# Side-Chain Edits in a Nanobody Against a KTSC Domain-Containing Protein

MGTVLTVTFCKYNTSTRYLKIFYNNGLAELYHPVPEFIYNNLLRSHDKAAFVQKYLEYDLHFNKVSLRP and QVQLQESGGGLVQTGGSLRLSCKASGRTSNIPFTAWSRQAPGKQREFVASISWSGSRTYYSGSVKGRFTVSRDNAKETVYLQMNDLKPEDSAVYYCAALVLEYPGGYRDVNEYWGRGTQVTVSS are given below. The first of these two sequences is the target, a KTSC domain-containing protein, and the second is the starting nanobody, the binder; each is numbered sequentially along its own chain. Every structure and every outcome described here is a prediction model's view of the interface, not a laboratory measurement.

Structure prediction before any mutation:
């Protein structure tokens, strides 16, 4: 539980395309500007944390802003 | 705490060009992104383009890619949207938004500040 990073929820704004990802460890990240179809694929994914790491961080050039302390 | 003012809208014929400006004032430090969105009557506001603080990263919606170019002049605290090959479907109120990193309630978050918009009308 505390050792496995999981996404607890996310918030997406279609007009600005920012995507906030909240994790079970209390941290959150914002990615911008995520196209809506990528967000929809995240919602369908079996492992959302792995999806974020592979597609939002490694494969794509979305900017990341760390939220929360 | 950030104020945005769009300008440069107007009436133009199909195939024409316009250049929009978005001037930021107030607490303008720490604005990692500025975005352009648009809203046509009866439709939801939609993403058009965005640009990073440095200007090195730009993004476009599919409907405007190749026709619109976003740029910035940090000395003037202004972001531009060059719109070429305009179509009637581009008619909308164009808004700029600053995505500002702030500490609301003691937690680091991104807040949106929006301008009042500028009307772009593309006639046949």
């Amino acid at each position: 539980m505390g050792t496995v990073l999981t996404v607890t929820f996310c918030k997406y704004n279609t007009s600005t395309r920012y995507l906030k990802i909240f994790y079970n460890n209390g941290l959150a990240e914002l990615y911008h500007p995520v196209p809506e179809f990528i967000y929809n694929n995240l919602l369908r994914s079996h492992d959302k944390a792995a999806f974020v790491q592979k597609y939002l961080e490694y494969d794509l050039h979305f900017n990341k802003v760390s939220l929360r302390p | 705490q950030v104020q945005l003012q769009e300008s440069g809208g107007g009436l133009v014929q199909t195939g024409g060009s316009l250049r929009l400006s978005c001037k930021a004032s107030g607490r303008t430090s720490n604005i990692p992104f500025t975005a352009w969105s648009r809203q046509a009557p009866g439709k939801q506001r939609e993403f058009v383009a965005s640009i990073s603080w440095s200007g090195s990263r730009t993004y476009y919606s599919g409907s405007v890619k190749g026709r619109f170019t976003v740029s910035r002049d940090n000395a003037k605290e202004t972001v531009y949207l060059q719109m070429n090959d305009l179509k009637p479907e581009d008619s909308a109120v164009y808004y700029c938004a600053a995505l500002v990193l702030e500490y609301p309630g003691g937690y680091r978050d991104v807040n949106e500040y929006w301008g009042r918009g500028t009307q772009v009308t593309v006639s046949s």

## Design 1: R57Y, Y107E, E112D

Design 1 combined R57Y in CDR2 with Y107E and E112D in CDR3, and was less likely to bind than the starting nanobody, by the model. In the start, the binder's Arg57 hydrogen-bonded to the backbone of the target's His61 and to Asn63. Tyr107 packed against the target's Arg68, while Glu112 hydrogen-bonded to Asn13, Thr16 and Tyr18. The model gave no reliable placement for the three new residues. Tyr57 probably could not replace the long, charged arginine's hydrogen bonds, though the loss cannot be assigned to one edit. The start remained the running best.

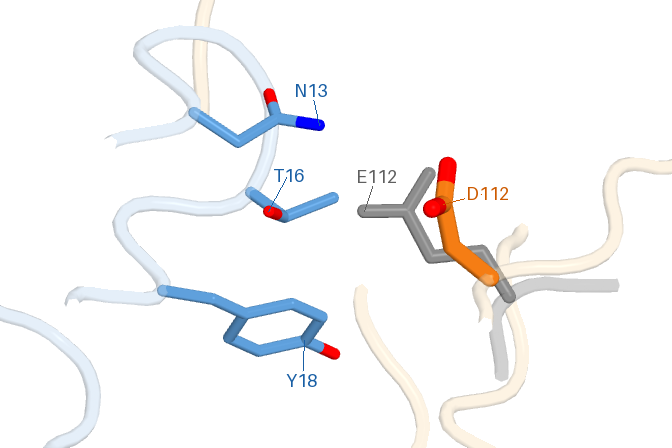
Close-up of E112D, with the old side chain in gray, the new one in orange and target residues Asn13, Thr16 and Tyr18 in blue. Each close-up shows one of several predicted models, with close polar atoms joined by dashes; only those that persist from model to model count as bonds in the text.

## Design 2: R57Y, L101V, D109I

Design 2 brought together R57Y, L101V and D109I, and the model predicted a large loss of binding. The binder's Asp109, in CDR3, had formed a salt bridge with the target's Lys20, and Leu101 had packed on Val65. Arg57 had held His61 and Asn63 as before. Where the replacements would sit was left uncertain. Isoleucine carries no charge, so it could not have kept the salt bridge, a likely contributor to the loss. None of these edits was carried forward.

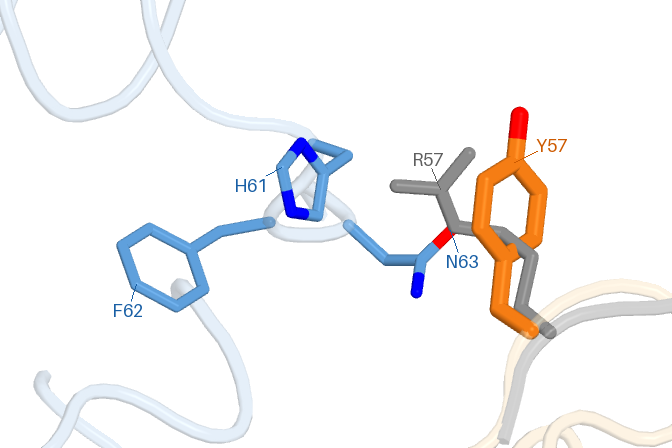
Close-up of R57Y, the variant laid onto the earlier design's pose, with target residues His61, Phe62 and Asn63.

## Design 3: R57D, L99D, D109H

With R57D, L99D and D109H together, design 3 was far less likely to bind, by the model. Leu99, in the binder's CDR3, had packed against the target's Thr16 and His32. Arg57 had supplied hydrogen bonds to His61 and Asn63, and Asp109 the salt bridge to Lys20. No dependable contacts could be read for the new side chains. Aspartate at 99 probably gave up the nonpolar surface that leucine had offered, but the other two edits changed contact residues as well. The starting nanobody was kept.

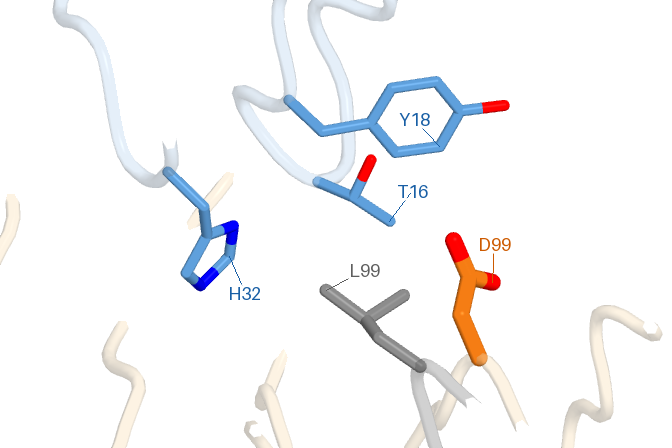
Close-up of L99D, the variant laid onto the earlier design's pose, with target residues Thr16, Tyr18 and His32.

## Design 4: L99T, P104Y, R108S

Design 4 carried three CDR3 edits, L99T, P104Y and R108S, and was predicted to weaken binding severely. In the running best, the binder's Arg108 hydrogen-bonded to the backbone of the target's Ser66, packed on Leu67 and Arg68, and paired backbone to backbone with Arg68. Leu99 packed on Thr16 and His32, whereas Pro104 made no lasting contact with the target. The modelled positions of the replacements were not trustworthy. Serine is much smaller than arginine and probably covered less of the Leu67 and Arg68 surface. The running best did not change.

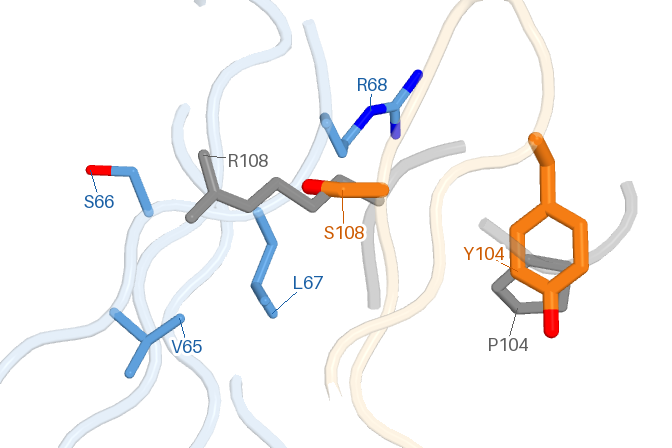
Close-up of R108S and P104Y, the variant laid onto the earlier design's pose, with target residues Val65, Ser66, Leu67 and Arg68.

## Design 5: F33L, R57S, L101F

F33L, R57S and L101F made up design 5, for which the model predicted a large loss. Phe33, in the binder's CDR1, had packed on the target's His32 and Asn63. Leu101 had rested on Val65, and Arg57 had hydrogen-bonded to His61 and Asn63. The new contacts could not be resolved with confidence. Serine is far shorter than arginine and may not have reached the same partners; the separate effects of F33L and L101F are unknown. All three edits were dropped.

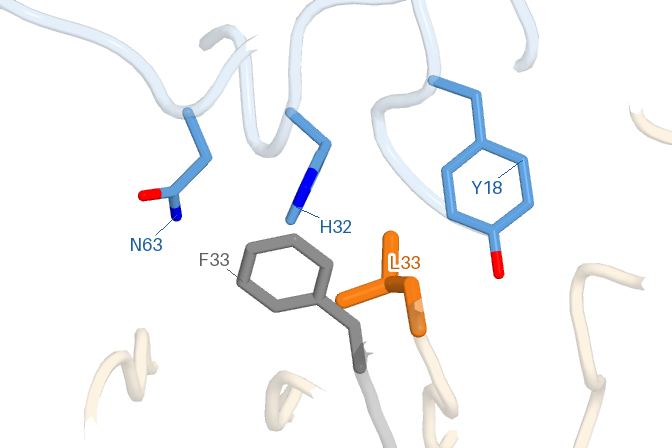
Close-up of F33L, with target residues Tyr18, His32 and Asn63.

## Design 6: Y59V, L99A, Y107N

Design 6 contained Y59V, L99A and Y107N, and its predicted binding was much weaker than that of the running best. The binder's Tyr59, in CDR2, had packed on the target's Pro33 and hydrogen-bonded to Asn63. Leu99 had covered Thr16 and His32, and Tyr107 had lain against Arg68. The model offered no firm arrangement for the substitutes. Each edit installed a smaller side chain, so a general loss of contact surface is a plausible reason. The start still stood as the running best.

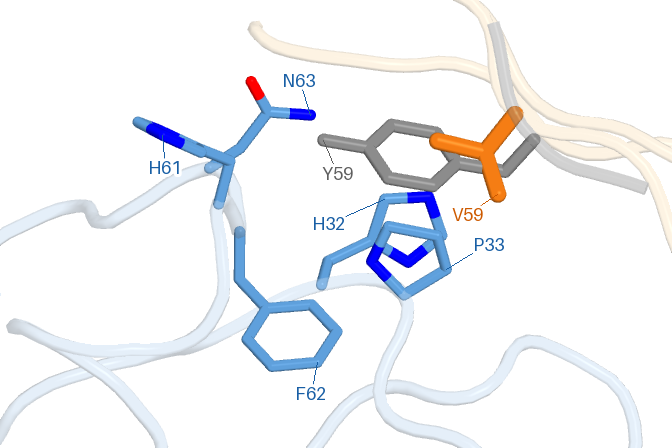
Close-up of Y59V, with target residues His32, Pro33, His61, Phe62 and Asn63.

## Design 7: S50D, R57Q, D109R

In design 7, S50D and R57Q in CDR2 were joined by D109R in CDR3, and the combination was far less likely to bind, by the model. The binder's Ser50 had hydrogen-bonded to the target's His32, Arg57 to His61 and Asn63, and Asp109 had been paired with Lys20. The contacts of the new residues remained unclear. D109R placed a positive charge where a negative one had faced Lys20, so repulsion probably contributed. What S50D did by itself cannot be told. The design was set aside.

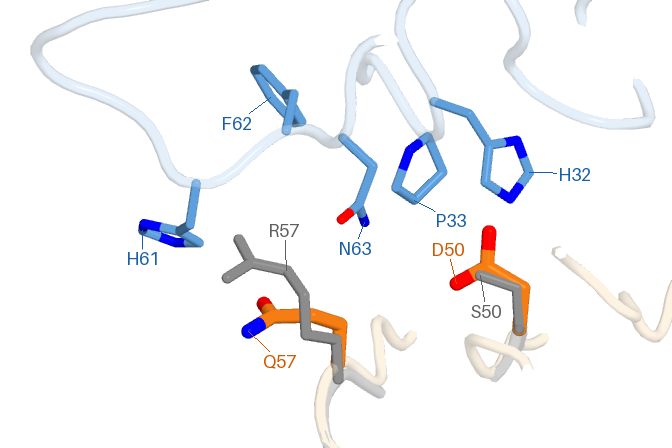
Close-up of R57Q and S50D, the variant laid onto the earlier design's pose, with target residues His32, Pro33, His61, Phe62 and Asn63.

## Design 8: F33Y, L101Y, Y107E

Design 8 joined F33Y, L101Y and Y107E, and the outcome was a predicted loss, though not one of the largest. Before the edits, the binder's Phe33 packed on the target's His32 and Asn63, Leu101 on Val65, and Tyr107 on Arg68. F33Y kept an aromatic ring, and Y107E brought a negative charge near the positive Arg68, so simple chemistry does not predict this result. With no confident placement of the new residues, the contacts do not explain it either. The running best was unchanged.

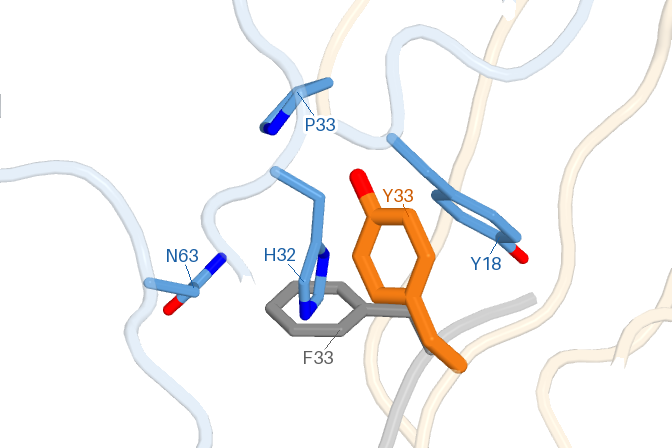
Close-up of F33Y, with target residues Tyr18, His32, Pro33 and Asn63.

## Design 9: L99I, R108P, V110L

Three CDR3 edits, L99I, R108P and V110L, formed design 9, which was predicted to bind less well than the running best. L99I and V110L were mild changes among nonpolar residues: the binder's Leu99 had packed on the target's Thr16 and His32, and Val110 on Leu30. Arg108 had combined a hydrogen bond to the backbone of Ser66 with packing on Leu67 and Arg68. No clear new contacts emerged. Proline's side chain cannot form hydrogen bonds, so the link to Ser66 was probably lost. The edits were not retained.

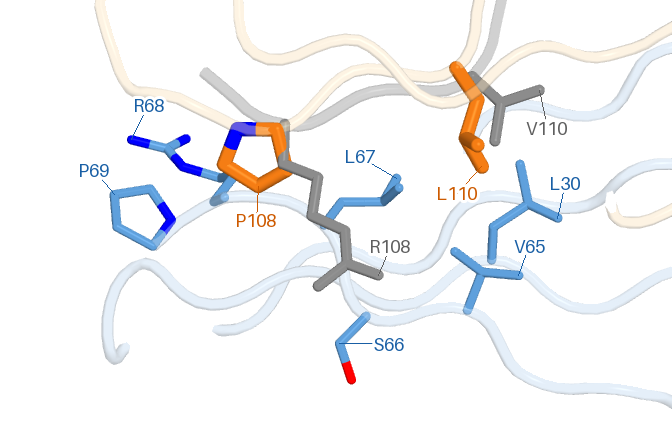
Close-up of R108P and V110L, the variant laid onto the earlier design's pose, with target residues Leu30, Val65, Ser66, Leu67, Arg68 and Pro69.

## Design 10: F33V, L101S, R108E

Design 10 tested F33V, L101S and R108E together, and the model predicted a steep drop in binding. The binder's Phe33 had packed on the target's His32 and Asn63, Leu101 on Val65, and Arg108 along Ser66, Leu67 and Arg68. The replacements had no well-defined positions. Glutamate might have been expected to suit the positive Arg68, so the smaller side chains at 33 and 101 may have cost more than any charge pairing returned. The start was retained.

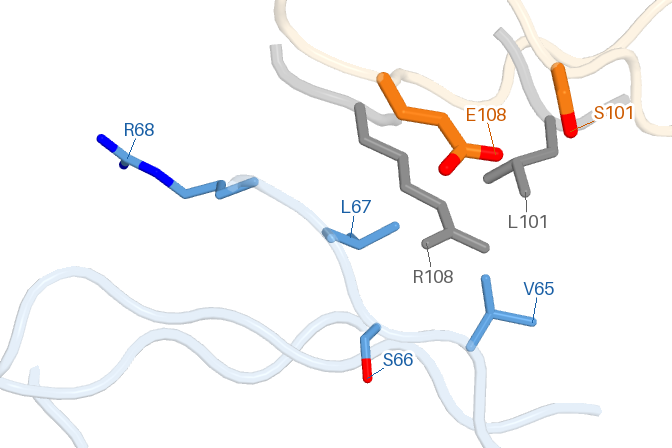
Close-up of R108E and L101S, the variant laid onto the earlier design's pose, with target residues Val65, Ser66, Leu67 and Arg68.

## Design 11: F33S, L99I, R108E

F33S, L99I and R108E were combined in design 11, and binding was again predicted to be far weaker. The binder's Phe33 had given the target's His32 and Asn63 an aromatic surface, Leu99 had touched Thr16 and His32, and Arg108 had spanned Ser66 to Arg68. How the new side chains met the target was not resolved. Serine is small and polar, and probably made a poor substitute for phenylalanine's packing. The running best remained the starting nanobody.

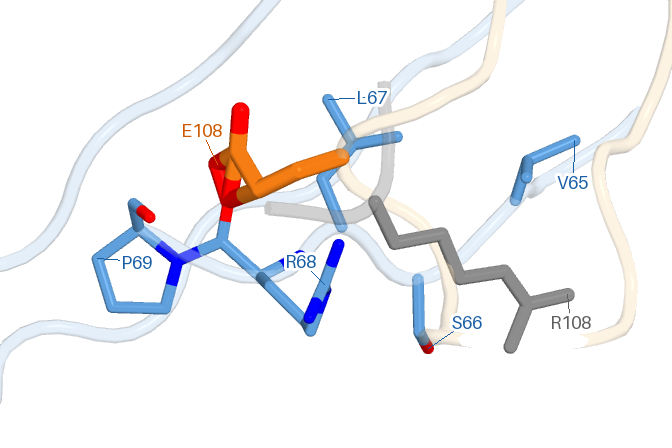
Close-up of R108E, with target residues Val65, Ser66, Leu67, Arg68 and Pro69.

## Design 12: P32Y, R57K, Y107R

Design 12 carried P32Y in CDR1, R57K in CDR2 and Y107R in CDR3, and showed a predicted gain over the start. The binder's Pro32 had made no lasting contact, whereas Tyr32 packed on the target's Val65. Lys57 kept the hydrogen bond to Asn63 and packed on it, but the bond to His61's backbone was gone. Residue 107 moved its packing from Arg68 to Pro69, and Glu112 lost its hydrogen bond to Tyr18. The new aromatic surface at 32 probably helped, although the three edits were not separated. All three were carried forward in the new running best.

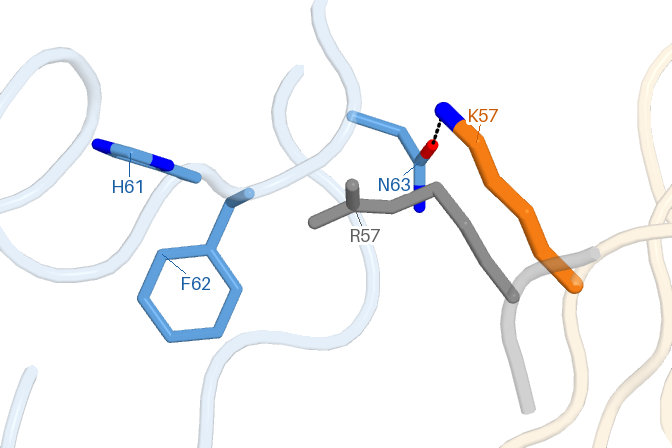
Close-up of R57K, with target residues His61, Phe62 and Asn63.

## Design 13: S50E, P104M, G106F

Design 13 added S50E, P104M and G106F to design 12, and was predicted to strengthen binding greatly. The binder's Ser50 had made only marginal contact with the target's His32 and Pro33; Glu50 hydrogen-bonded to His32 and packed on Pro33. Phe106 gained a hydrogen bond from its backbone to Arg68, while residue 104 stayed without a lasting contact. Elsewhere, Tyr32 now hydrogen-bonded to and packed on His32, and Gln44 packed on Thr14. Some contacts disappeared: Phe33 with Asn63, Leu99 with His32, and Val110's backbone hydrogen bond to Lys20. Glutamate's longer, polar side chain probably served His32 better than serine, but its share of the gain is unknown. This design, with all three edits, became the running best.

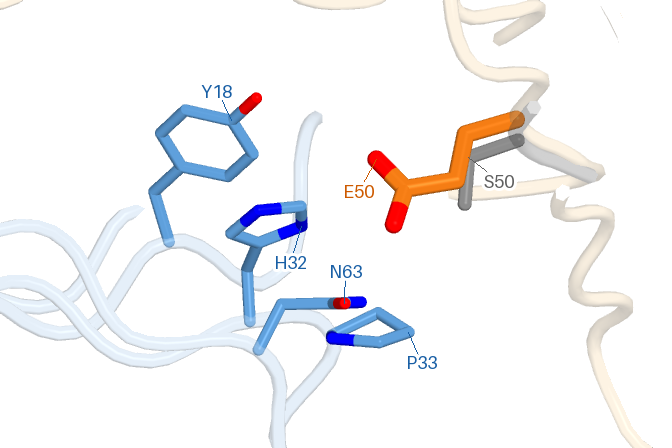
Close-up of S50E, with target residues Tyr18, His32, Pro33 and Asn63.

## Design 14: Y32F, K57M, E112D

Made from design 13, design 14 introduced Y32F, K57M and E112D, and was far less likely to bind, by the model. The binder's Phe32 still packed on the target's Val65 but lost both the hydrogen bond to and the packing on His32. Met57 packed on Asn63 without hydrogen-bonding to it. Asp112 kept the hydrogen bond to Asn13 and also packed on Tyr18. Glu50 gained a salt bridge with Arg17, yet backbone hydrogen bonds from Arg45 to Ser15 and from Phe47 to Thr14 were lost. Phenylalanine and methionine lack the polar groups of tyrosine and lysine, which probably explains the missing side-chain bonds. Design 13 stayed in place.

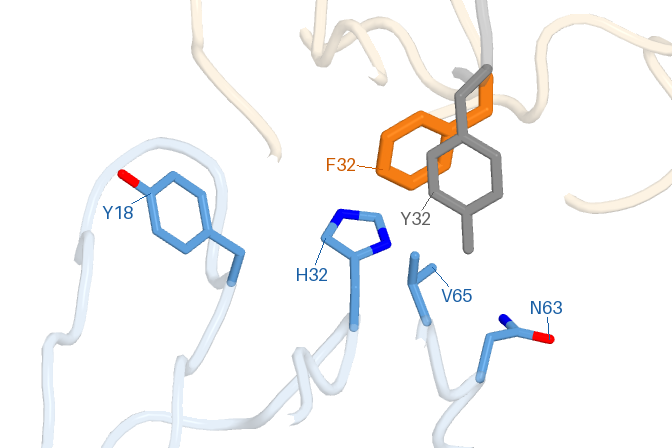
Close-up of Y32F, with target residues Tyr18, His32, Asn63 and Val65.

## Design 15: E50S, L99I, F106G

Design 15 paired two reversions, E50S and F106G, with L99I, and a plain loss of binding was predicted. The binder's Ser50 kept only slight contact with the target's Pro33 and no hydrogen bond to His32. Gly106 lost its backbone hydrogen bond to Arg68, while Ile99 still packed on Tyr18. Phe47 gave up its contacts with Thr14 and Pro33, although Leu101 gained packing on Val65. Serine's shorter side chain probably could not do the work of Glu50. Neither reversion was adopted, nor was L99I.

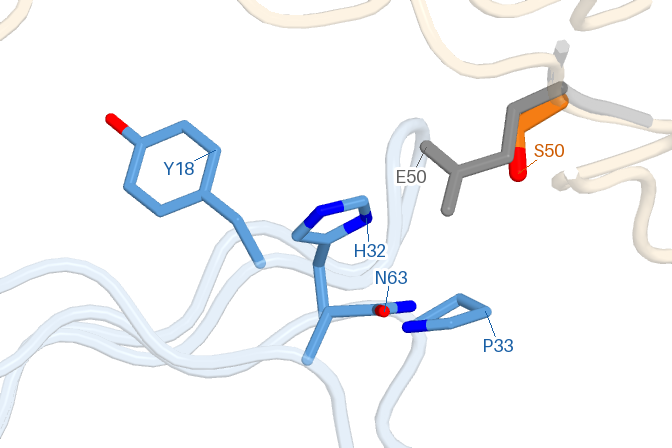
Close-up of E50S, with target residues Tyr18, His32, Pro33 and Asn63.

## Design 16: L99I, F106W, R108L

L99I, F106W and R108L, all in CDR3, gave design 16, which the model predicted to bind much more weakly than the running best. Locally, little seemed to be missing. The binder's Ile99 packed on the target's Thr16 and Tyr18, Trp106 kept its backbone hydrogen bond to Arg68 and packed on it, and Leu108 kept its backbone pairing with Arg68 while packing on Leu67. However, Tyr32 lost its hydrogen bond to and packing on His32, and Gln44 no longer packed on Thr14. The loss at His32 may have mattered, but the contacts do not fully explain so large a drop. Design 13 was kept.

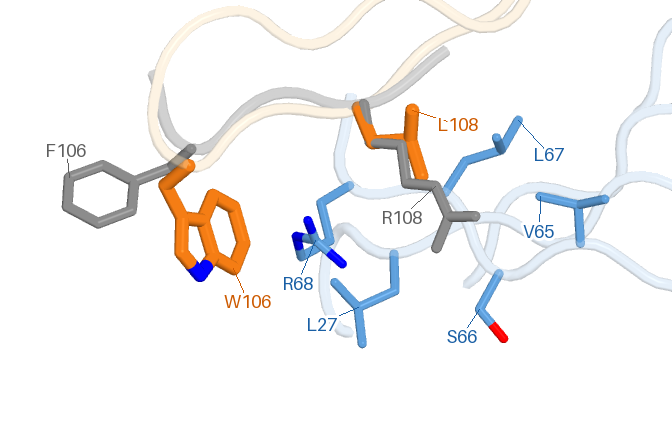
Close-up of R108L and F106W, with target residues Leu27, Val65, Ser66, Leu67 and Arg68.

## Design 17: F33I, K57N, R108L

Design 17 held F33I, K57N and R108L, and its predicted loss was large. The binder's Ile33 still packed on the target's His32. Asn57, however, had no lasting contact in place of Lys57's hydrogen bond to Asn63, and Leu108 lost the backbone pairing with Arg68, keeping only faint contact there. Arg107 also came away from Pro69, while Leu101 gained packing on Val65. Asparagine is shorter than lysine, which may be why the contact at Asn63 was lost. The running best was not replaced.

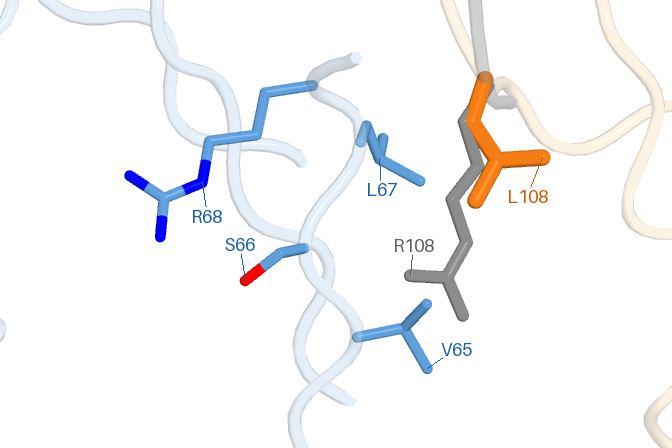
Close-up of R108L, with target residues Val65, Ser66, Leu67 and Arg68.

## Design 18: Y32R, E50S, R108E

Design 18 comprised Y32R, E50S and R108E, and was predicted to weaken binding sharply. The binder's Arg32 kept packing on the target's Val65 but lost both contacts with His32, and Ser50 lost the other hydrogen bond to that histidine. Glu108 gained packing on Leu67 and Arg68 and a hydrogen bond to Arg68's backbone, while keeping the backbone pairing. Lys57 lost its hydrogen bond to Asn63. The gains at 108 evidently did not offset the rest, and the weakened hold on His32 is a likely reason. Design 13 remained the running best.

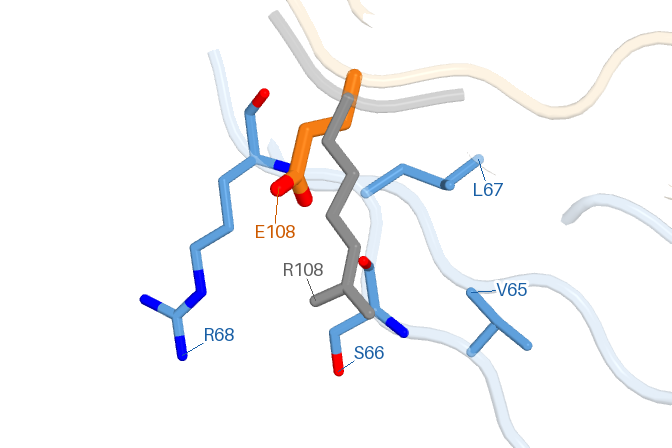
Close-up of R108E, with target residues Val65, Ser66, Leu67 and Arg68.

## The final design

Design 13 was the best overall, and its binding was predicted to be far stronger than that of the starting nanobody. It differs from the start by P32Y, S50E, R57K, P104M, G106F and Y107R.

Final nanobody: QVQLQESGGGLVQTGGSLRLSCKASGRTSNIYFTAWSRQAPGKQREFVAEISWSGSKTYYSGSVKGRFTVSRDNAKETVYLQMNDLKPEDSAVYYCAALVLEYMGFRRDVNEYWGRGTQVTVSS

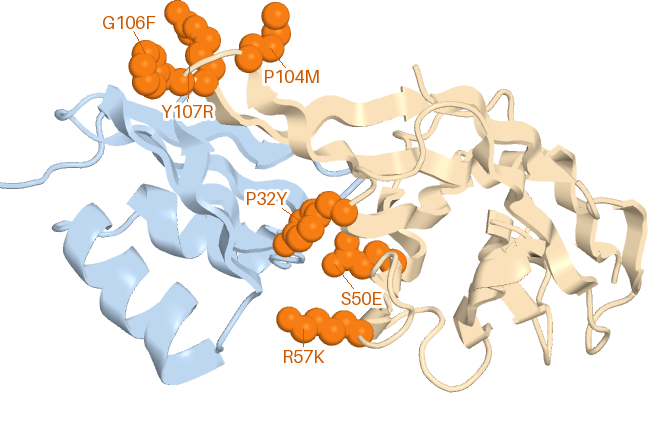
The whole final complex, with the target in pale blue, the binder in pale orange and the side chains that differ from the start as orange spheres.

## What this target wants from a binder

The predictions favor a binder that holds the target's His32 from two sides. At binder position 32, tyrosine is favored, since it combined a hydrogen bond to His32 with packing on His32 and Val65; phenylalanine and arginine kept only the Val65 contact, in designs that lost. At position 50, glutamate is favored over serine. Aspartate there appeared only in a losing design that also reversed the charge at 109, so it remains unsettled.

Next to this, position 57 appears to need a long side chain that can hydrogen-bond to Asn63. Arginine and lysine both did so, and every design with another residue there lost. Tyr59 also touches Asn63 and Pro33, and its one replacement, valine, was in a losing design. An aromatic residue at 33 looks prudent: smaller replacements came with large losses, and tyrosine with a milder one.

In CDR3, Asp109 faces Lys20, and the predictions favor keeping its negative charge; neutral or positive replacements all came with large losses. Leucine at 99 is the safest choice, although isoleucine kept the Tyr18 contact and cannot be blamed by itself. Position 106 contributes through its backbone, and phenylalanine was in the best design. Arg108 is best left alone, for reasons the contacts do not settle: its side chain has no lasting contact in the final design, yet every design that replaced it lost.

The things to avoid are short side chains at 50 and 57, loss of the tyrosine at 32, and a positive charge facing Lys20. Because the edits were always made in threes, these are patterns across combinations, not measured effects of single residues.